Engineer: The target is the toluene tolerance protein from Pseudomonadota: MTRPVTRGTFLSGLIGLGALAAATDAHAARNSDAETYVQTNAAAALAALGNQSVSSTQRQQQFQRLMTQFADMQRIAIYVVGRYRGSLVEDAALRREWQDTFQAFAIATYEDQFENMSGAAIRVVGSEERTAGRDVVVDSQVRPARGEPMRVQWRVLRAENGWKVTDIAVGRDGVWLGQIQQRQFLAQLDSNRGDIRALMTDIRGRTTSMRQRIMARS

The starting minibinder is: DDDFDDYSSASLFVIMILNTFNFSDPVFRDVLRKFYNAGLLSEELYRFLSSAKSSDVYSAYREYVRRRRR

Co-folded model of the target and the binder:
């Protein structure tokens, strides 16, 4: 009985000399569709953020369209309120308000973060299926125009309409940003007895502040 | 003459990610430690941010950069 196949395609590097006998590897398979999805869409989002030939408002609109196609903002919005999500499940109007508020916050956050990301590049380096064909962690390097590259991992889920990003990890050891955001929102909700409307007020204020900074730079 | 030109864009990128979290929240210190342990912050910057009294991470970072230029 053979052990599972060795990881390894060496085509991406054109290294060529790795044509030794295939060894078996028990680890999860790569998923090329998920890898292509991340490479294409993350590169498009970075290009939109760096587009200096349009106004700040036009960059925001383009980036918002790309991010809502790329990331599952509605799922992420529900995830980040953790155990308080019950009221959102039961109240569709409140759920929609929260999802819209969180999406606006997330879009402004990424736009505000990337003032010097012009020329940033992403290179997908591999992936690992967590559930075959449906739940994949895509591994990448993001190189800003200046400075050291950073490891970024992308968790993508396959739904009826294609792949969507549901979380991102940064750094060598992987810090999952959605999980961290959940911890902070839970601390706020714990301190205000689960008042999601109070959280929305705070988030809208932070979004307004970020948009004012973005507009001052344009 | 941007104050951030003295540091890599990767460090500024990390600072802007951290700035999305509530700087005053006690949970933020755990977040800051996780970023430091993951190699995303220098020890000097981590210590400065851990003790900073600013309205947000970005403001604290600008002060850090300013002090180092002296």
């Amino acid at each position: 009985m053979t052990r599972p196949v060795t990881r390894g395609t060496f085509l991406s590097g054109l290294i060529g000399l790795g044509a030794l006998a295939a060894a078996t590897d028990a680890h999860a398979a790569r998923n090329s569709d998920a890898e292509t999805y991340v490479q294409t869409n993350a590169a498009a989002a970075l290009a939109a953020l760096g587009n200096q030939s349009v106004s700040s408002t036009q960059r925001q609109q383009q980036f918002q369209r790309l991010m809502t196609q790329f990331a599952d903002m509605q799922r992420i919005a529900i995830y980040v309120v953790g155990r308080y999500r019950g009221s959102l499940v039961e109240d569709a109007a409140l759920r929609r308000e929260w999802q819209d508020t969180f999406q606006a916050f997330a879009i402004a956050t990424y736009e505000d973060q990337f003032e010097n990301m012009s020329g940033a590049a992403i290179r997908v380096v591999g992936s690992e299926e967590r559930t075959a064909g449906r739940d994949v962690v895509v591994d990448s390097q993001v190189r800003p125009a200046r400075g050291e590259p950073m490891r970024v991992q992308w968790r993508v889920l396959r739904a009826e309409n294609g792949w969507k990003v549901t979380d991102i990890a940064v750094g060598r050891d992987g810090v999952w940003l959605g999980q961290i955001q959940q911890r902070q929102f839970l601390a706020q909700l714990d301190s205000n007895r689960g008042d999601i409307r109070a959280l929305m007020t705070d988030i809208r204020g932070r979004t307004t502040s970020m948009r004012q900074r973005i507009m001052a730079r344009s | 003459d941007d104050d951030f030109d003295d540091y890599s864009s990767a460090s500024l990128f990390v600072i802007m990610i951290l700035n999305t979290f509530n700087f005053s929240d006690p949970v933020f210190r755990d977040v800051l430690r996780k970023f430091y342990n993951a190699g995303l912050l220098s020890e000097e910057l981590y210590r400065f941010l851990s003790s900073a009294k600013s309205s947000d991470v970005y403001s604290a970072y600008r002060e850090y950069v300013r002090r180092r230029r002296r």

Analyst: All structures and binding effects here come from computer predictions, not measurements.

Engineer: What does changing the binder's lysine 34 to tyrosine, in helix 2, do?

Analyst: Predicted affinity is lower, so the starting design remains the incumbent. Neither design has a reliable placement on the target, so contacts cannot explain the loss.

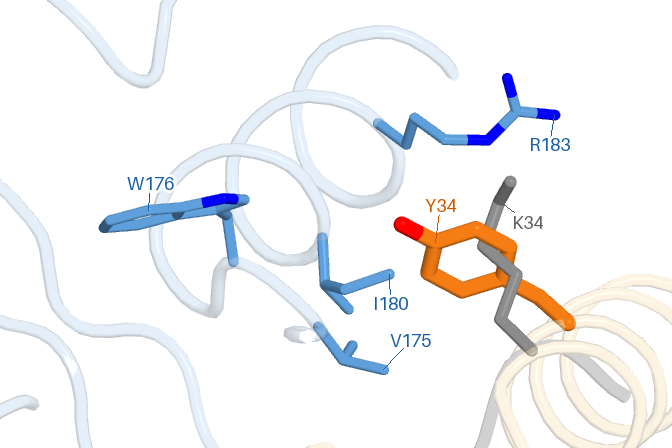
Lysine 34 to tyrosine, with the old side chain gray, the new one orange, and target Val175, Trp176, Ile180 and Arg183 blue. In every panel, a dashed line is a polar contact in that particular model; the text follows the consensus of the predictions, so the two can differ.

Engineer: And phenylalanine 35 to arginine, next door?

Analyst: This variant also has lower predicted affinity and is dropped. An aromatic ring gives way to a positive charge, but with the pose still uncertain, I cannot say what either touches.

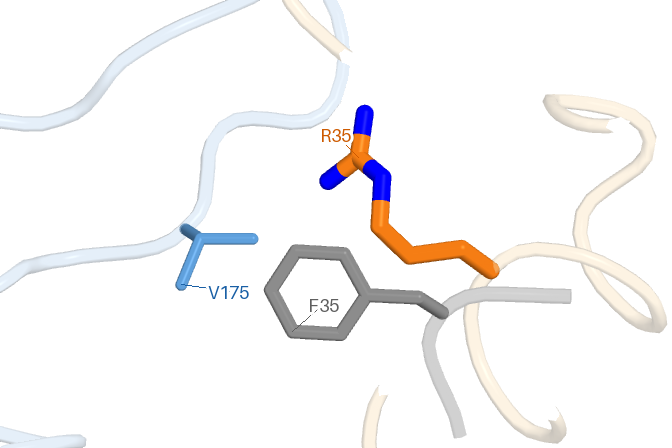
Phenylalanine 35 to arginine, with target Val175 and the old binder overlaid on the new pose.

Engineer: What about alanine 38 to histidine, further along helix 2?

Analyst: Predicted affinity falls below the incumbent's, and alanine stays. Histidine is larger and more polar, but there is no dependable complex to show whether either property matters.

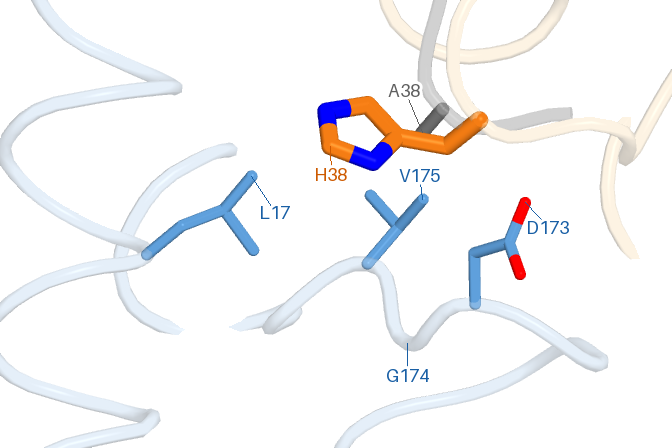
Alanine 38 to histidine, with target Asp173, Gly174 and Val175 and the old binder overlaid on the new pose.

Engineer: How does phenylalanine 35 to tyrosine fare?

Analyst: It lowers predicted affinity, so phenylalanine stays. Both tyrosine and arginine add polarity here, which may indicate a preference for a nonpolar side chain, though the binding mode remains unresolved.

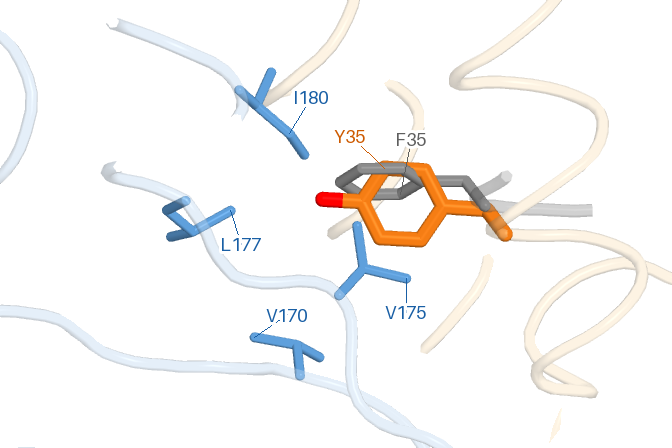
Phenylalanine 35 to tyrosine, with target Val170, Val175, Leu177 and Ile180.

Engineer: And valine 27 to isoleucine, also in helix 2?

Analyst: Predicted affinity is about the same, and the replacement is not kept. The slightly larger side chain leaves the binder's placement uncertain.

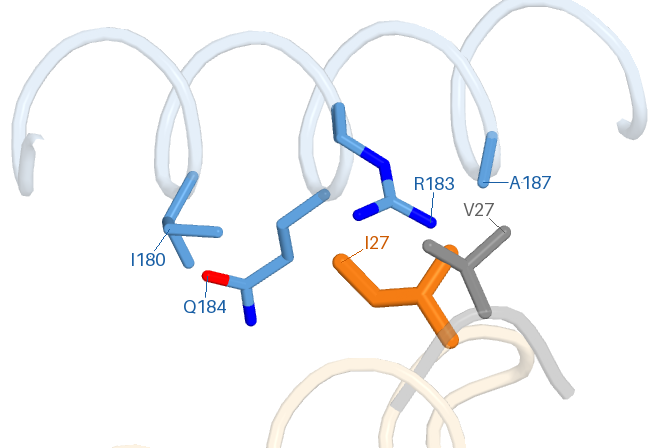
Valine 27 to isoleucine, with target Ile180, Arg183, Gln184 and Ala187.

Engineer: What happens with threonine 20 to alanine, in helix 1?

Analyst: Predicted affinity is far higher, and this variant becomes the incumbent. The binder now adopts a well-defined pose, with its Ala20 against target Thr109. Threonine's branched, hydroxyl-bearing side chain may fit poorly there, and alanine also favors helix formation. Both explanations are inferences, since there is no trustworthy earlier pose for comparison.

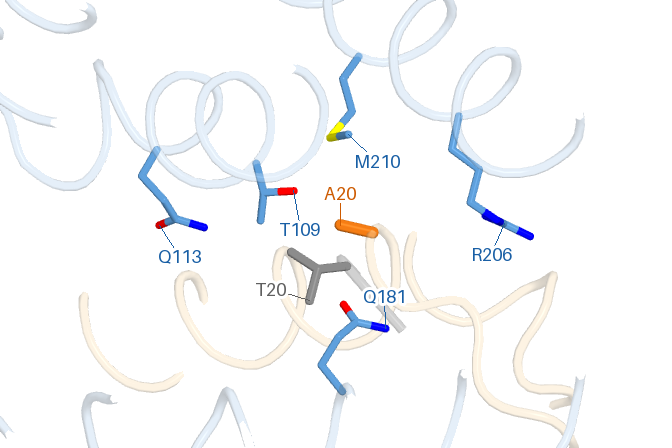
Threonine 20 to alanine, with target Thr109, Gln113, Gln181, Arg206 and Met210.

Engineer: With Ala20 in place, what about phenylalanine 13 to arginine, in the same helix?

Analyst: Predicted affinity is far lower, so the incumbent stands. Binder Phe13 nestles among target Gln113, Met150, Val170 and Leu177, whereas the arginine variant has no clear placement. That largely hydrophobic patch probably offers little to compensate for burying a charge.

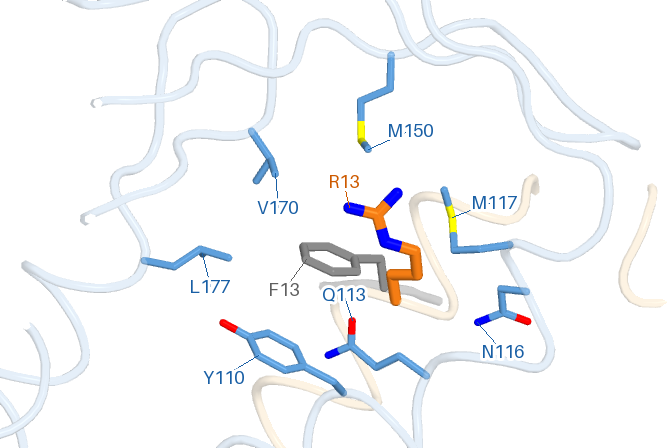
Phenylalanine 13 to arginine, with target Gln113, Met150, Val170 and Leu177.

Engineer: And leucine 40 to tyrosine, in the loop after helix 2?

Analyst: That gives much lower predicted affinity and is discarded. Binder Leu40 rests against target Met150, Val170 and Gly171, and with tyrosine the pose becomes unreliable. A longer, rigid side chain with a polar tip may not fit the nonpolar space that leucine fills.

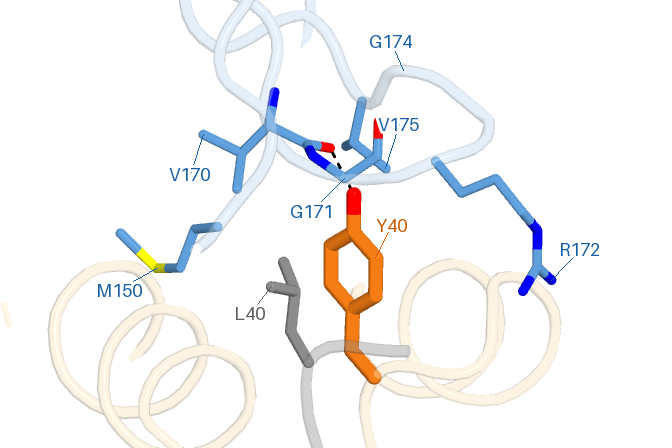
Leucine 40 to tyrosine, with target Met150, Val170 and Gly171.

Engineer: What does phenylalanine 13 to glutamine do?

Analyst: Predicted affinity is again far lower, and Phe13 stays. The ring that meets target Gln113, Met150, Val170 and Leu177 is gone, and so is the defined pose. Glutamine is neutral, so charge alone cannot explain both replacements here. The likelier common cause is the loss of a large hydrophobic anchor.

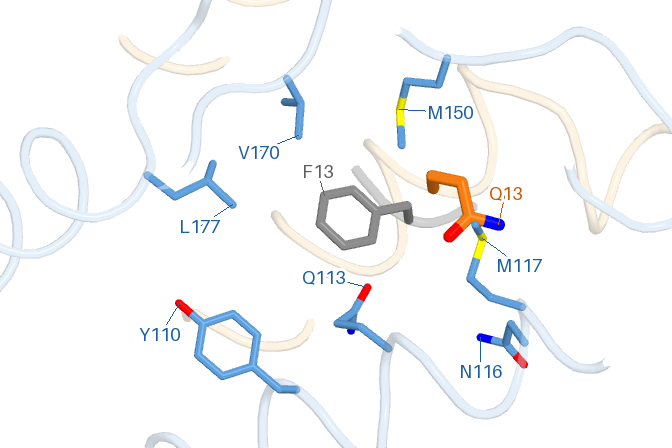
Phenylalanine 13 to glutamine, with target Gln113, Met150, Val170 and Leu177.

Engineer: How about asparagine 22 to glycine, in the loop between helices 1 and 2?

Analyst: Predicted affinity is higher, so Gly22 joins Ala20 in the incumbent. Asparagine's contact with target Arg206 disappears, but the backbone still hydrogen-bonds to target Gln184. Elsewhere, the backbone of binder Phe13 gains a hydrogen bond to target Gln113. Glycine's conformational freedom may let the loop turn more easily and helix 1 settle against the target.

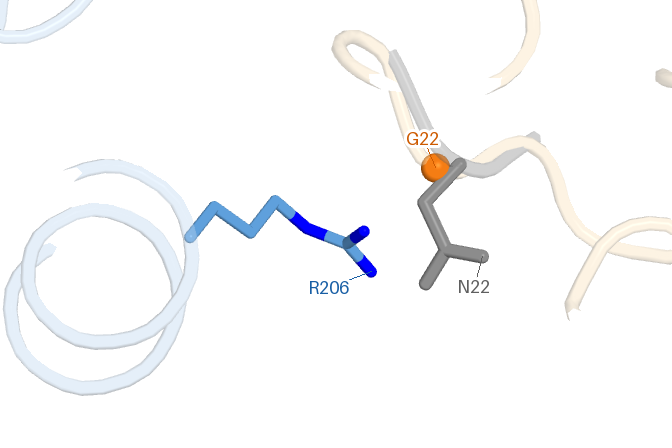
Asparagine 22 to glycine, with target Arg206.

Engineer: What does valine 27 to isoleucine do on this incumbent?

Analyst: This time predicted affinity is higher, and Ile27 is carried forward. Both side chains lie against target Arg183, and isoleucine's extra carbon may cover more of the arginine's aliphatic stem. The same replacement makes no real difference in the starting design, which suggests that a small packing gain only counts once the pose is established.

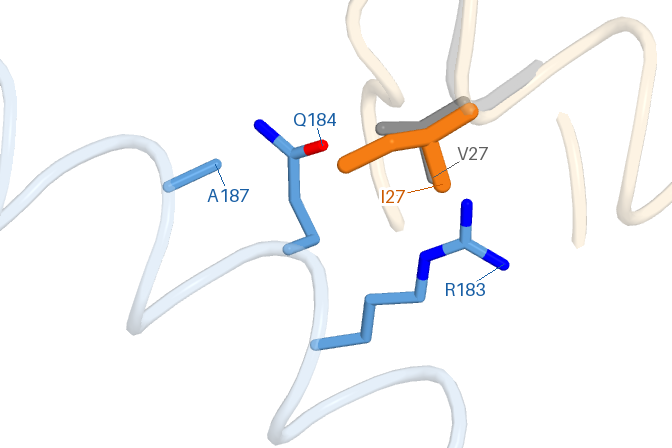
Valine 27 to isoleucine, with target Arg183, Gln184 and Ala187.

Engineer: And alanine 38 to aspartate?

Analyst: Predicted affinity is far lower, so alanine is retained. Binder Ala38 touches target Gly171 and makes a backbone-to-backbone hydrogen bond with target Arg172. Aspartate keeps these and adds hydrogen bonds to the backbone of target Asp173 and Gly174, but brings its negative charge close to that of Asp173.

Elsewhere, binder Asp2 gains a salt bridge to target Arg146, while binder Ser9 loses its backbone hydrogen bond to target Asn116. Binder Asp30 and Phe35 also lose packing against target Arg183 and Ile180, respectively. Repulsion and the disturbed fit probably outweigh the new bonds.

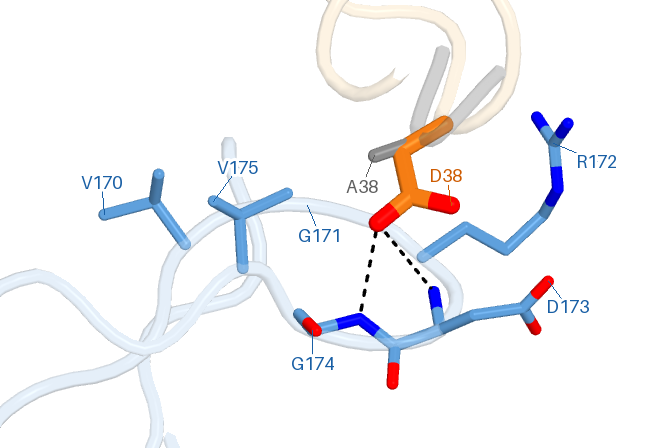
Alanine 38 to aspartate, with target Gly171, Arg172, Asp173 and Gly174.

Engineer: What about leucine 12 to valine, in helix 1?

Analyst: Predicted affinity is essentially unchanged, and the incumbent keeps leucine. Either side chain reaches target Asn116, so leucine's extra length seems unnecessary for that contact.

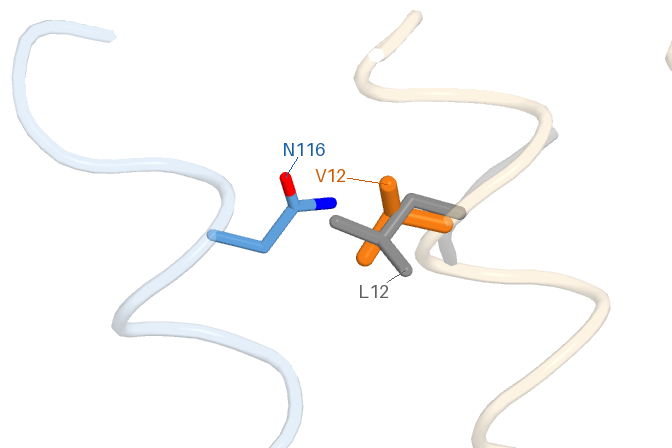
Leucine 12 to valine, with target Asn116.

Engineer: And isoleucine 17 to threonine, in that same helix?

Analyst: The variant is about level with the incumbent in predicted affinity and is not adopted. Isoleucine lies against target Tyr110 and Leu177, while threonine instead hydrogen-bonds to target Gln113. Binder Ser9, Phe13 and Ala20 pick up contacts with target Met117, Phe114 and Met210, respectively, and Ser9 loses its backbone hydrogen bond to target Asn116. The gains and losses appear to cancel.

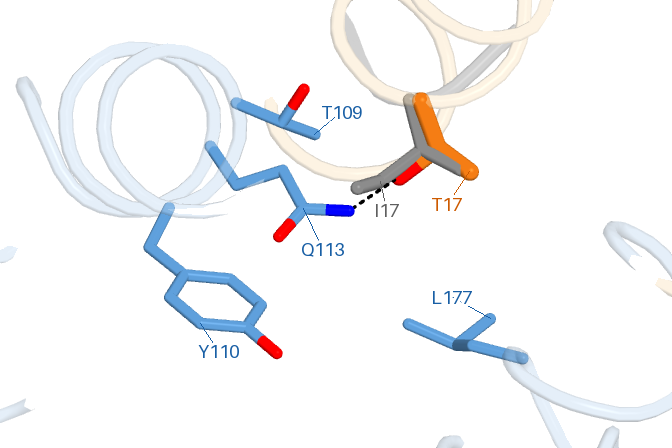
Isoleucine 17 to threonine, with target Thr109, Tyr110, Gln113 and Leu177.

Engineer: How does asparagine 37 to arginine, in helix 2, fare?

Analyst: Predicted affinity hardly moves, so asparagine stays. The backbone of binder Asn37 hydrogen-bonds to target Arg172, whereas the new arginine only grazes target Arg172 and Asp173. That hydrogen bond apparently contributes little, and no salt bridge forms in its place.

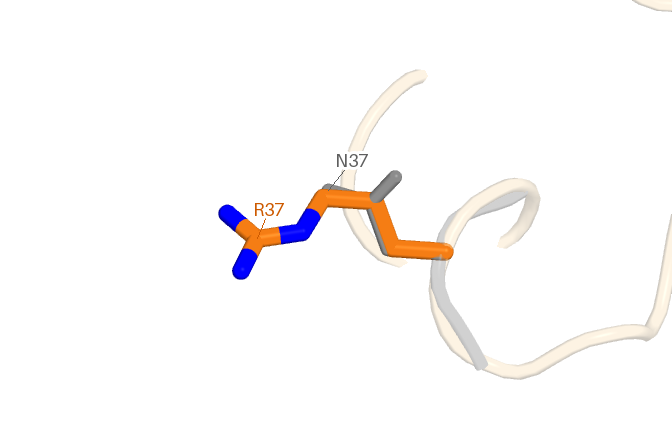
Asparagine 37 to arginine, with no target residue near enough to be drawn.

Engineer: What about aspartate 30 to glutamate, also in helix 2?

Analyst: Predicted affinity is about the same, and the incumbent stands. Both acids form a salt bridge with target Arg183. Glutamate gives up aspartate's packing against that residue, while binder Ala20 gains a contact with target Met210. With the charge preserved, either length seems acceptable.

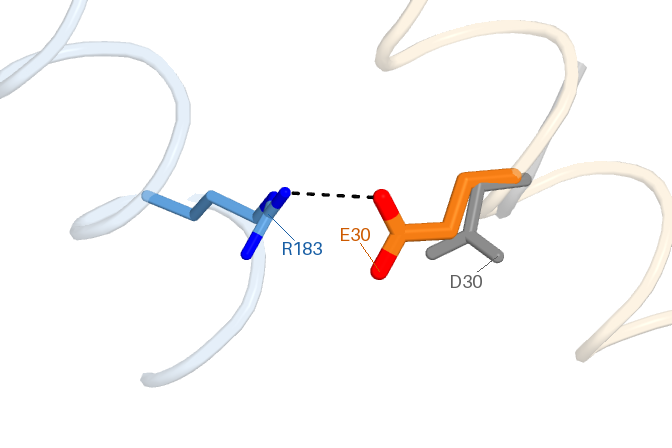
Aspartate 30 to glutamate, with target Arg183.

Engineer: Which design is best overall?

Analyst: The incumbent carrying threonine 20 to alanine, asparagine 22 to glycine and valine 27 to isoleucine. Its predicted affinity is far higher than the starting design's, and its interface is modelled with confidence.

Its sequence is: DDDFDDYSSASLFVIMILNAFGFSDPIFRDVLRKFYNAGLLSEELYRFLSSAKSSDVYSAYREYVRRRRR

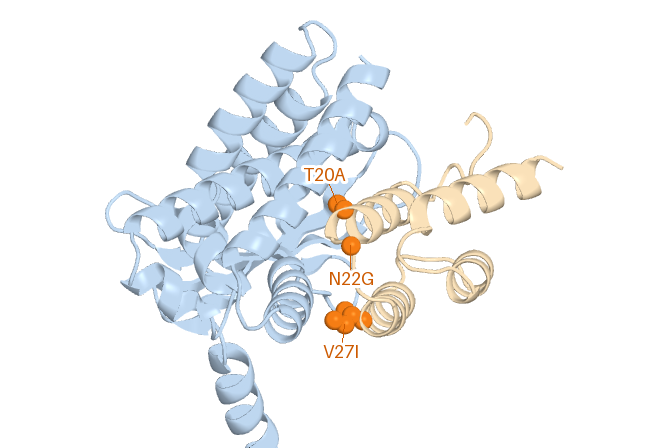
The final complex, with the target pale blue, the binder pale orange, and side chains that differ from the start as orange spheres.

Engineer: So what does this target want from a binder?

Analyst: The predictions favor hydrophobic side chains that fit the surface formed by target Met150, Val170, Leu177 and Ile180. On the binder, that means phenylalanine at 13 and leucine at 40, supported by Phe35. Binder Phe21 and Val31 also cover target Ile180, though no variant tests them.

Around that core, they favor a small alanine at binder position 20 facing target Thr109, glycine at 22 in the loop whose backbone bonds to target Gln184, and isoleucine at 27 against target Arg183. Either acid at binder position 30 pairs with that arginine, and small, uncharged alanine suits position 38. Binder positions 12, 17 and 37 tolerate valine, threonine and arginine, respectively, without benefit.

The predictions disfavor polar or charged replacements for binder Phe13, tyrosine at 40, and a negative charge at 38 beside target Asp173, even when it adds hydrogen bonds. Tyrosine at 34, arginine or tyrosine at 35 and histidine at 38 are also disfavored, though that evidence comes only from designs with uncertain poses.